Scientist: The target is a GNAT family acetyltransferase from Priestia, with this sequence: MNIQTFNAVYSIMEAAFPPSERRTREGQLKLLNHEQYSIKTKENENGDIVAFLASWQFPSFSFIEHIAVSSSCRGQGLGKLLIHDHLQSTNKPTILEVEPCCDDTTERRIRFYENLGFHKNDFPYMQPPLQKGEDFIPLDIMSTPSLLNDSEFSTIKEQLFREVYKLQ

The starting design is this nanobody, numbered sequentially rather than by an antibody scheme: QVQLQESGGGLVQAGGSLRLSCAASGSLTSDAILGWYRQAPGKLRELVAAILSGNLRYYADSVKGRFTISRDNAKNTVYLQMNSLKAEDTAVYYCNALDLIRGTLQVYWGQGTQVTVSS

Modelled complex:
Amino acid sequence: MNIQTFNAVYSIMEAAFPPSERRTREGQLKLLNHEQYSIKTKENENGDIVAFLASWQFPSFSFIEHIAVSSSCRGQGLGKLLIHDHLQSTNKPTILEVEPCCDDTTERRIRFYENLGFHKNDFPYMQPPLQKGEDFIPLDIMSTPSLLNDSEFSTIKEQLFREVYKLQ
Amino acid sequence: QVQLQESGGGLVQAGGSLRLSCAASGSLTSDAILGWYRQAPGKLRELVAAILSGNLRYYADSVKGRFTISRDNAKNTVYLQMNSLKAEDTAVYYCNALDLIRGTLQVYWGQGTQVTVSS
């Protein structure tokens, strides 16, 4: 990914996620050299980056860390296309984190993933902070094509904490 | 119930062109996403091109500038014009439709059409 494409992606990321849910620009840029991390982008007809999906590929599962659509292109199905494309590009279960349902916005987001084949798991889960000094955040784990059993959940959590969130 | 049928595949020399067609039988909503995926031997399916609602078009980087997706709503048909074909374009090409009906995503696939590009 060249620097111009990265700048476009990071701009969308800043607009879509609060600082507690994203890395600094420098931290995000360094991540592009990680073998297991990748970003897929979607362009409009003019070549502008209007959506992205950032993911990790682990031996037993894939993890969608960030997905965002520019406000100028929402409502056209880009999020649906990004996720469906991702699911076709892997033979492994796919995992994501979502805010627990507490209002219409969070309910619609959970339903959006359920419509794409994800299942909300009932395991208690706290997302570690991506930046020092931030708090753990309660989130729900969603998975496709099925719910996780206890062993699968424990393995996934350990790997996310070690590799994505760098807990030691 | 929607069925998708691809046609137009075949054998072509590198640098040549093919046009794939996908006829849909049945009713898709106006918000359905229509697209083409391909699968080379030993690889997973990859998205090649899509038409979203509002006529937004997507192309994979590997085909951008060479392939064009279009649709004819009167014929309920989606096309993939493939120009400047390369050996790495050899794959089975699948038509795909994503349609959200009453809160449930309906996913439709065609049977696939083989495209073989000889060097």
């Amino acid at each position: 990914m060249n620097i111009q494409t990265f700048n476009a992606v990071y701009s969308i990321m800043e607009a879509a996620f609060p600082p507690s849910e994203r890395r600094t620009r420098e931290g995000q840029l360094k991540l592009l050299n990680h073998e297991q991390y990748s970003i897929k982008t979607k362009e409009n007809e003019n070549g502008d980056i209007v959506a992205f999906l950032a993911s990790w590929q682990f031996p037993s599962f894939s993890f969608i860390e960030h997905i965002a659509v520019s406000s100028s292109c929402r409502g056209q199905g880009l999020g649906k296309l990004l996720i469906h494309d991702h699911l076709q590009s892997t033979n492994k279960p796919t995992i994501l984190e979502v805010e627990p349902c507490c209002d219409d916005t969070t309910e619609r987001r959970i339903r959006f993933y359920e419509n794409l084949g994800f299942h909300k798991n009932d395991f208690p889960y706290m997302q570690p902070p991506l930046q020092k000094g931030e708090d753990f955040i309660p989130l729900d784990i969603m998975s496709t094509p099925s719910l996780l059993n206890d062993s699968e959940f424990s393995t996934i959590k350990e790997q996310l904490f070690r590799e994505v969130y760098k807990l030691q | 119930q929607v069925q998708l049928q691809e046609s137009g595949g075949g054998l072509v020399q590198a640098g040549g062109s093919l046009r794939l067609s996908c006829a849909a039988s049945g009713s898709l909503t106006s918000d359905a996403i229509l697209g083409w995926y391909r699968q080379a031997p030993g690889k997973l399916r990859e998205l090649v091109a899509a038409i979203l609602s509002g006529n937004l078009r997507y192309y994979a980087d590997s085909v951008k500038g060479r392939f064009t997706i279009s649709r004819d709503n009167a014929k309920n048909t989606v096309y993939l014009q493939m120009n400047s074909l390369k050996a790495e374009d050899t794959a089975v090409y699948y038509c795909n439709a994503l349609d959200l009906i009453r809160g449930t995503l309906q996913v439709y696939w065609g049977q696939g059409t083989q495209v073989t590009v000889s060097s």

How does it sit?

Colleague: It lies across the target helix bearing K80, L81 and H84. Binder I33, L47, A50 and L52 gather around target L81, while framework Y37 and W109 meet target H84 and Q88. CDR2 also reaches target Q76 and the stretch from K42 to E45, and CDR3 extends to target N115 and L116. All structures and outcomes here are computed predictions about the interface, not measurements.

Scientist: What does the binder mutant S53->L/R57->Y/N96->Y do?

Colleague: It is predicted to bind far worse. In CDR2, S53 hydrogen-bonds to the backbone of target Q76 and R57 forms a salt bridge with target E45; CDR3's N96 grazes target H84. Leucine lacks the hydroxyl and tyrosine the charge, but the mutant has no reliable pose, and this result cannot separate the mutations.

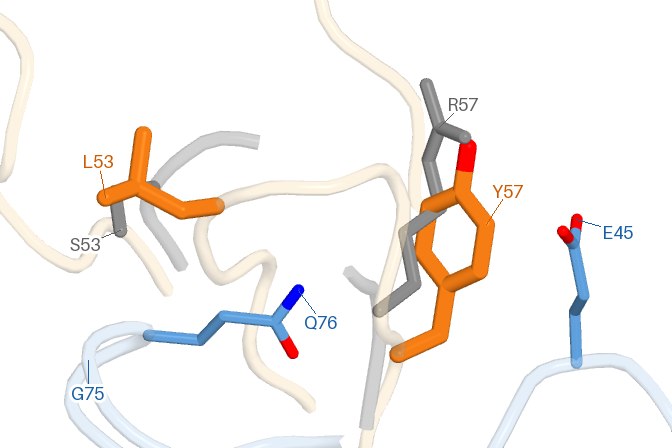
S53->L and R57->Y near target E45, G75 and Q76, with old side chains gray, new ones orange and target residues blue. These views use one predicted model apiece and draw its polar contacts as dashes; a bond that most other predictions lack is treated as absent in the text.

Scientist: And I33->T/Y58->R/G103->L?

Colleague: That is much less likely to bind, by the model. CDR1's I33 rests against target G77, K80 and L81, CDR2's Y58 hydrogen-bonds to target K42, and the backbone of CDR3's G103 bonds to target N115. No dependable pose emerges. Lost hydrophobic surface, arginine beside a lysine, or a stiffer loop could each contribute.

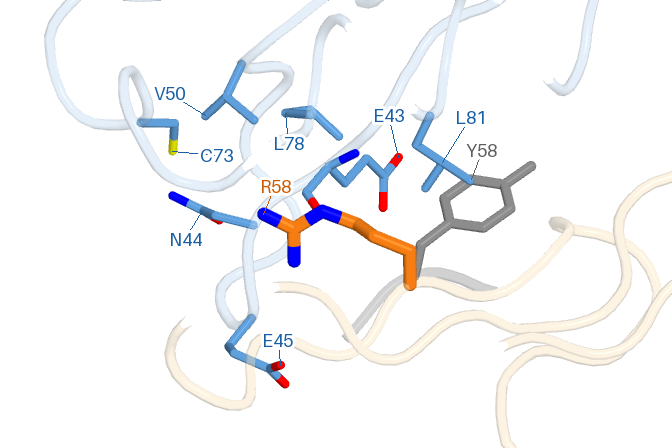
Y58->R with target E43, N44, E45, V50, C73, L78 and L81.

Scientist: What about S30->D in CDR1?

Colleague: Predicted binding is essentially unchanged. Neither side chain keeps a steady contact with the target, so the new charge has no evident partner. Binder L44 loses touch with target N91, apparently at little cost.

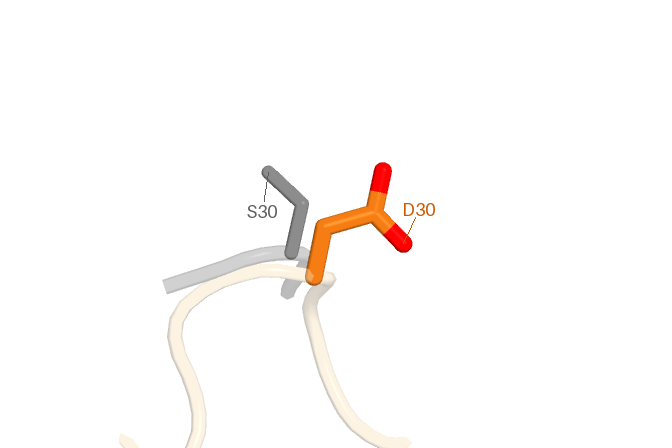
S30->D, with no target residue close enough to draw.

Scientist: How does G103->Y fare?

Colleague: It is expected to hurt. The glycine's backbone hydrogen bond to target N115 disappears, and tyrosine only brushes target R111 and N115. Binder L44 again leaves target N91. Glycine may permit a loop shape that larger residues adopt less easily.

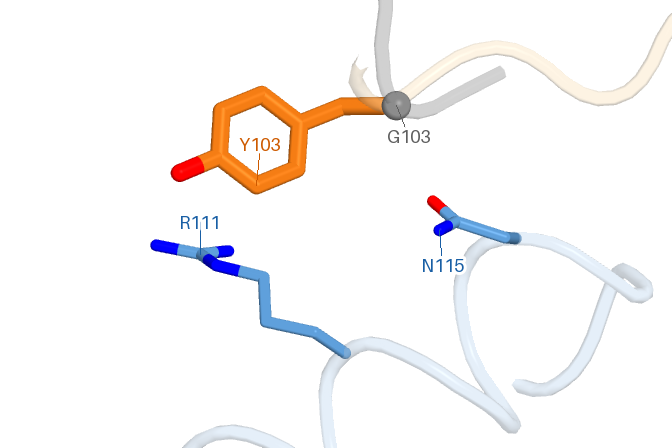
G103->Y beside target R111 and N115.

Scientist: And N55->Y in CDR2?

Colleague: This mutation is predicted to diminish binding. Both residues barely reach target E45, so the ring gains nothing locally. Elsewhere, binder Y37 loses its hydrogen bond to target H84 and binder W109 stops leaning on that histidine, which may hint at a shifted pose.

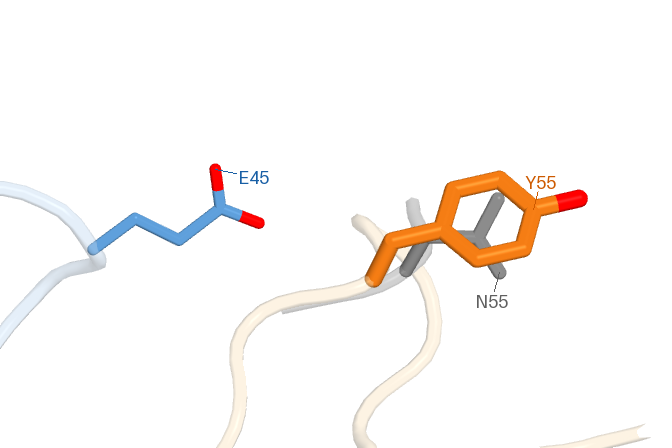
N55->Y near target E45.

Scientist: What happens with N96->Y alone?

Colleague: It is predicted to destabilize the complex severely. Asparagine's light touch on target H84 gives way to no steady contact, while binder W109 loses H84 and binder L44 loses target N91. This mutation could account for the first mutant's result, though that doesn't clear the other mutations there.

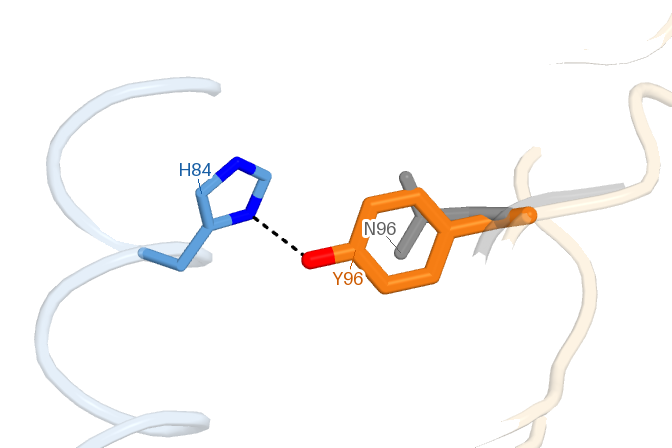
N96->Y beside target H84.

Scientist: How about L98->V in CDR3?

Colleague: Expect it to hurt a great deal. Leucine sits against target H84, and with valine the model finds no trustworthy pose. Valine is also hydrophobic, but it is shorter and branches nearer the backbone, so reach or shape probably matters.

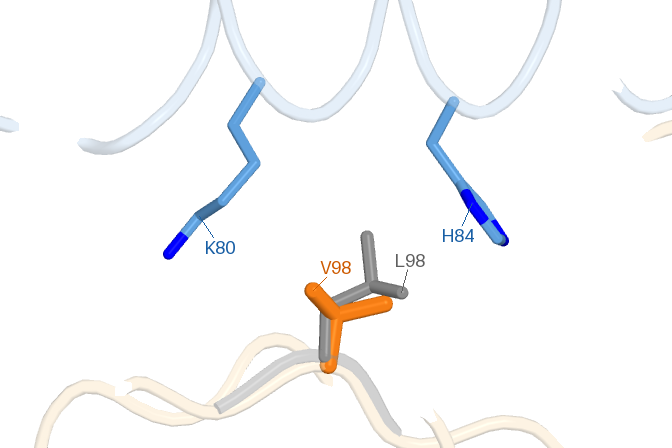
L98->V with target K80 and H84.

Scientist: What does A50->Y/L52->T/Y58->M do to CDR2?

Colleague: The mutant is far less likely to bind, by the model. Binder A50 touches target L81, L52 nestles against target Q76, G77, L78 and L81, and Y58 meets target K42. The new pose is uncertain. Tyrosine might crowd alanine's small space, and threonine offers less hydrophobic cover, but no single mutation can be blamed.

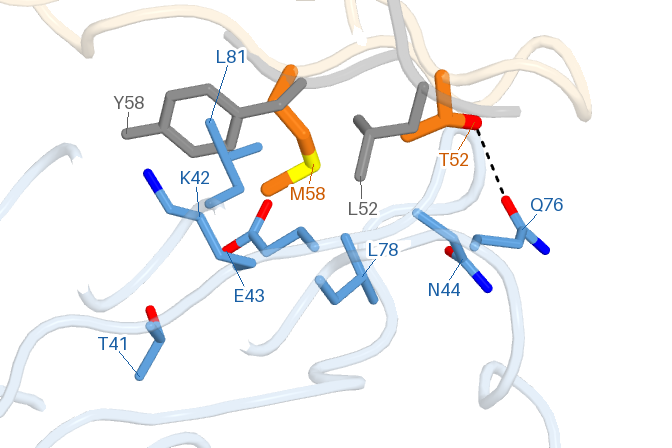
Y58->M and L52->T with target T41, K42, E43, N44, Q76, L78 and L81.

Scientist: And L52->G/S53->R/L98->N?

Colleague: Binding is predicted to fall sharply, and no convincing pose remains. The mutations remove the leucine covering target Q76 through L78 and L81, replace the serine bonded to Q76's backbone, and make the residue against target H84 polar. Any of these might be responsible.

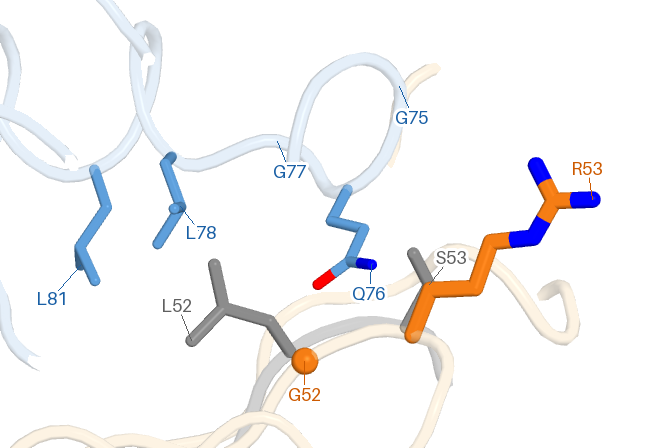
S53->R and L52->G with target G75, Q76, G77, L78 and L81.

Scientist: What about V107->I in CDR3?

Colleague: It is expected to help, and this mutant becomes the current lead. Valine and isoleucine both just skim target H84, and binder I33 loses its contact with target L81. The extra carbon might fill space better, but the contacts don't explain the gain.

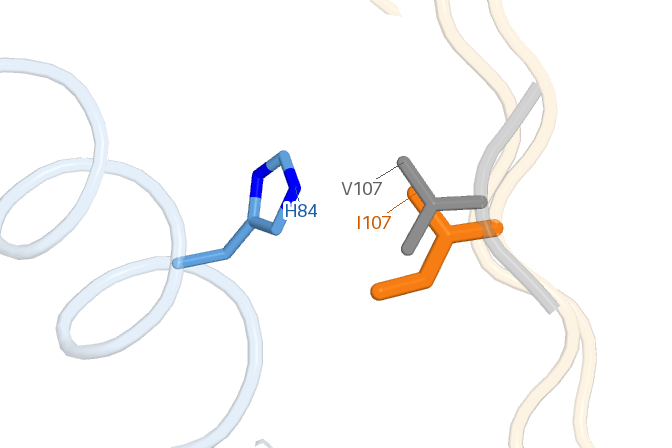
V107->I beside target H84.

Scientist: On that background, what does N96->S do?

Colleague: It is predicted to bind much worse than the current lead. Asparagine only grazes target H84, yet serine leaves no credible pose. Since a smaller and a larger replacement both do badly, asparagine may be supporting the nanobody's own shape at the base of CDR3.

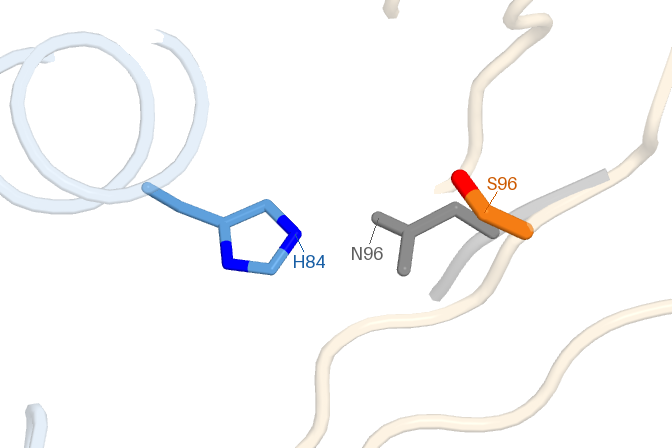
N96->S near target H84.

Scientist: And L98->G?

Colleague: The prediction is a strongly destabilized complex, with no settled pose. Glycine removes the whole side chain that lay against target H84 and may loosen the loop as well.

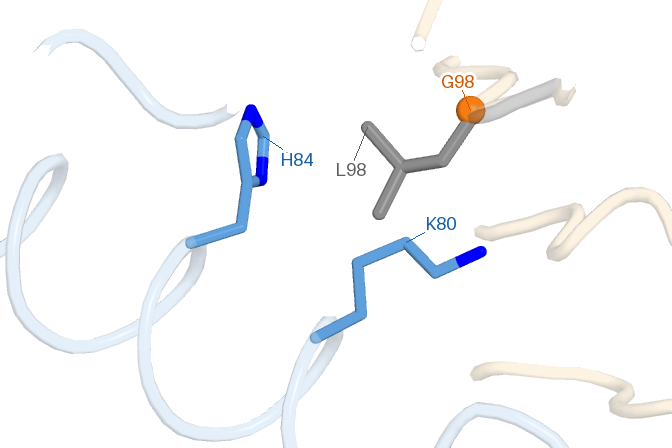
L98->G laid onto the earlier design's pose, with target K80 and H84.

Scientist: What about L98->N by itself?

Colleague: This is also expected to hurt badly, again without a reliable pose. Asparagine has roughly leucine's outline but is polar. Taken with valine and glycine, it suggests that the spot against target H84 needs both leucine's reach and its hydrophobicity. It could also account for the result of L52->G/S53->R/L98->N.

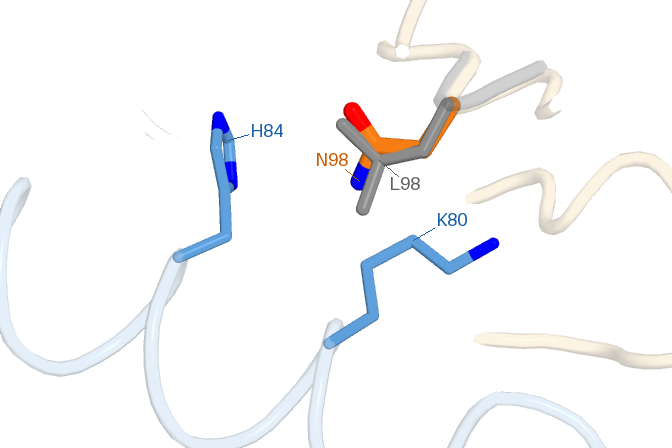
L98->N laid onto the earlier design's pose, beside target K80 and H84.

Scientist: How does L100->E in CDR3 fare?

Colleague: It is predicted to boost binding, so it joins V107->I in the current lead. By this stage L100 has only a faint touch on target K80 and N115. Glutamate forms a salt bridge with K80, plausibly putting an underused position to work against the lysine's positive charge. Binder L56 also picks up contact with target Q76.

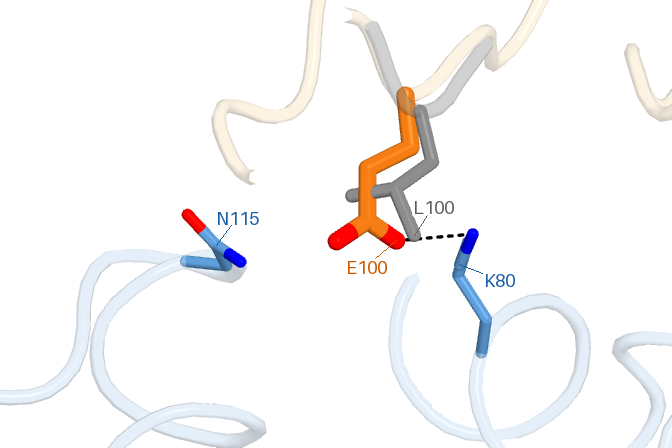
L100->E with target K80 and N115.

Scientist: And R57->T?

Colleague: The model sees about the same likelihood of binding, so the current lead stays. The salt bridge to target E45 goes, threonine merely brushes target E43, and binder L52 loses target Q76. That bridge seems to add little, perhaps because water competes for both charges.

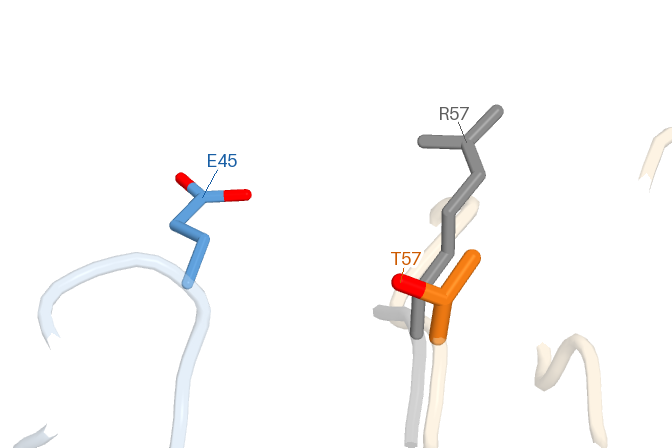
R57->T near target E45.

Scientist: What does S30->D do on the current lead?

Colleague: Again, it makes no real difference to predicted binding, and it isn't kept. Serine and aspartate both stay without a steady partner on the target.

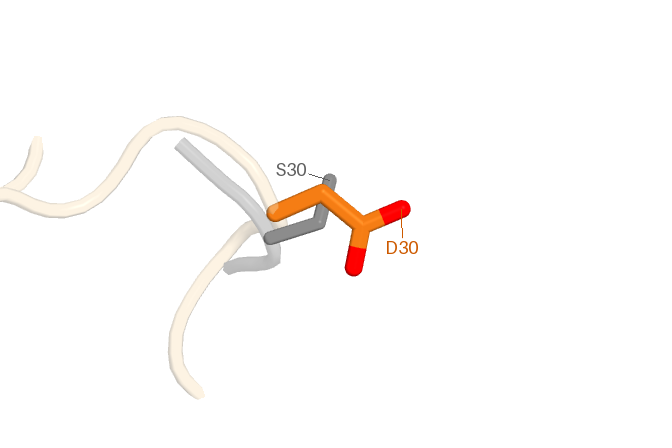
S30->D, with no target residue near enough to show.

Scientist: And R57->T/Y58->V/Q106->F?

Colleague: This mutant is predicted to bind better and becomes the current lead. T57 gives up the salt bridge and only skirts target E43 and E45. V58 rests on target K42, as tyrosine did, and CDR3 position 106 has no steady contact before or after.

Elsewhere, the backbones of binder S53 and G54 gain hydrogen bonds to target Q76, and binder I107 settles onto target H84. Binder Y37 loses its hydrogen bond to H84, and binder L56 leaves Q76. CDR2 may be seated better. R57->T alone was neutral, but the credit can't be divided further.

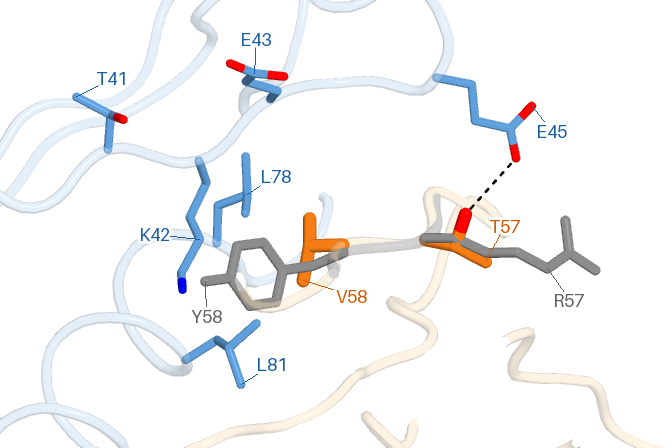
Y58->V and R57->T with target T41, K42, E43, E45, L78 and L81.

Scientist: What about N96->H?

Colleague: It is predicted to diminish binding greatly. Yet histidine presses against target H84 and hydrogen-bonds to it, where asparagine hardly touched. Binder I33 regains target L81, L56's backbone bonds to target Q76, and E100 bonds to target N115. Meanwhile, binder I33 loses target K80, Y37 loses H84, and L52 loses L81. As with tyrosine and serine, replacing asparagine may disturb the surrounding fit, and new contacts need not repay that.

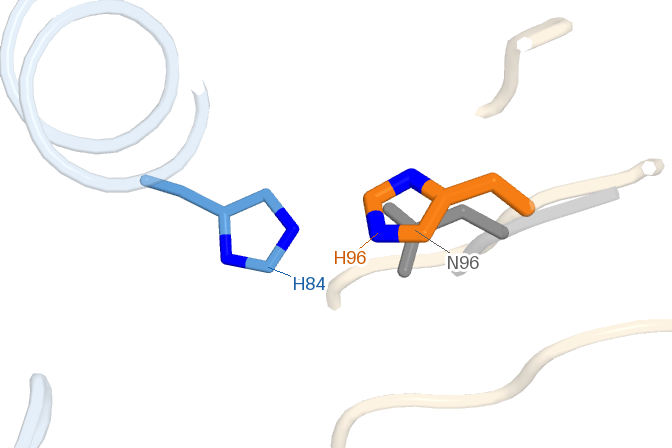
N96->H beside target H84.

Scientist: Which design comes out best overall?

Colleague: The one carrying R57->T/Y58->V/L100->E/Q106->F/V107->I. It is predicted to bind far better than the start, with a confidently modelled interface. Its sequence is: QVQLQESGGGLVQAGGSLRLSCAASGSLTSDAILGWYRQAPGKLRELVAAILSGNLTVYADSVKGRFTISRDNAKNTVYLQMNSLKAEDTAVYYCNALDEIRGTLFIYWGQGTQVTVSS

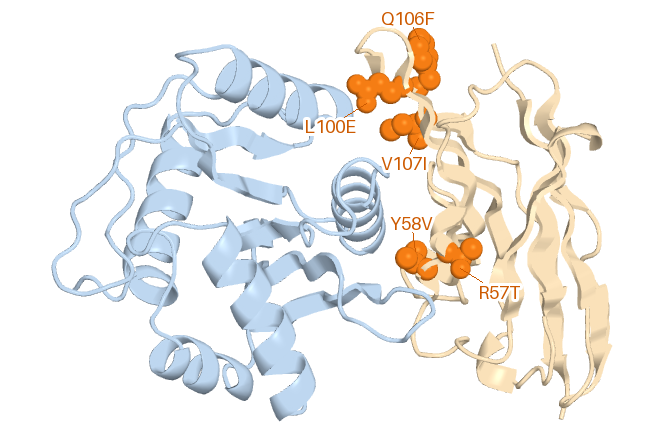
The final complex, with the target pale blue, the binder pale orange and side chains that differ from the start as orange spheres.

Scientist: So what does this target want from a binder?

Colleague: The predictions favor hydrophobic cover along its central helix: binder I33, L47, A50 and L52 over target G77, L78, K80 and L81, and binder L98 and I107 against target H84. Aromatic Y37 and W109 meet target Q88, and binder L105 bridges target K80 and L116. Many of these were never changed alone, so their case rests on the modelled contacts.

Among polar features, they favor glutamate at binder position 100 facing target K80, glycine at 103 with its backbone bonded to target N115, and a CDR2 turn at S53 and G54 that bonds to target Q76. Binder K64 pairs with target E43 in both the starting and final designs, whereas the salt bridge to target E45 looks dispensable. Binder position 30 takes serine or aspartate equally well.

They disfavor shortening binder L98 or making it polar, putting tyrosine at 55 or 103, and replacing N96, where every substitute tried is predicted to be very costly despite how little the asparagine touches the target.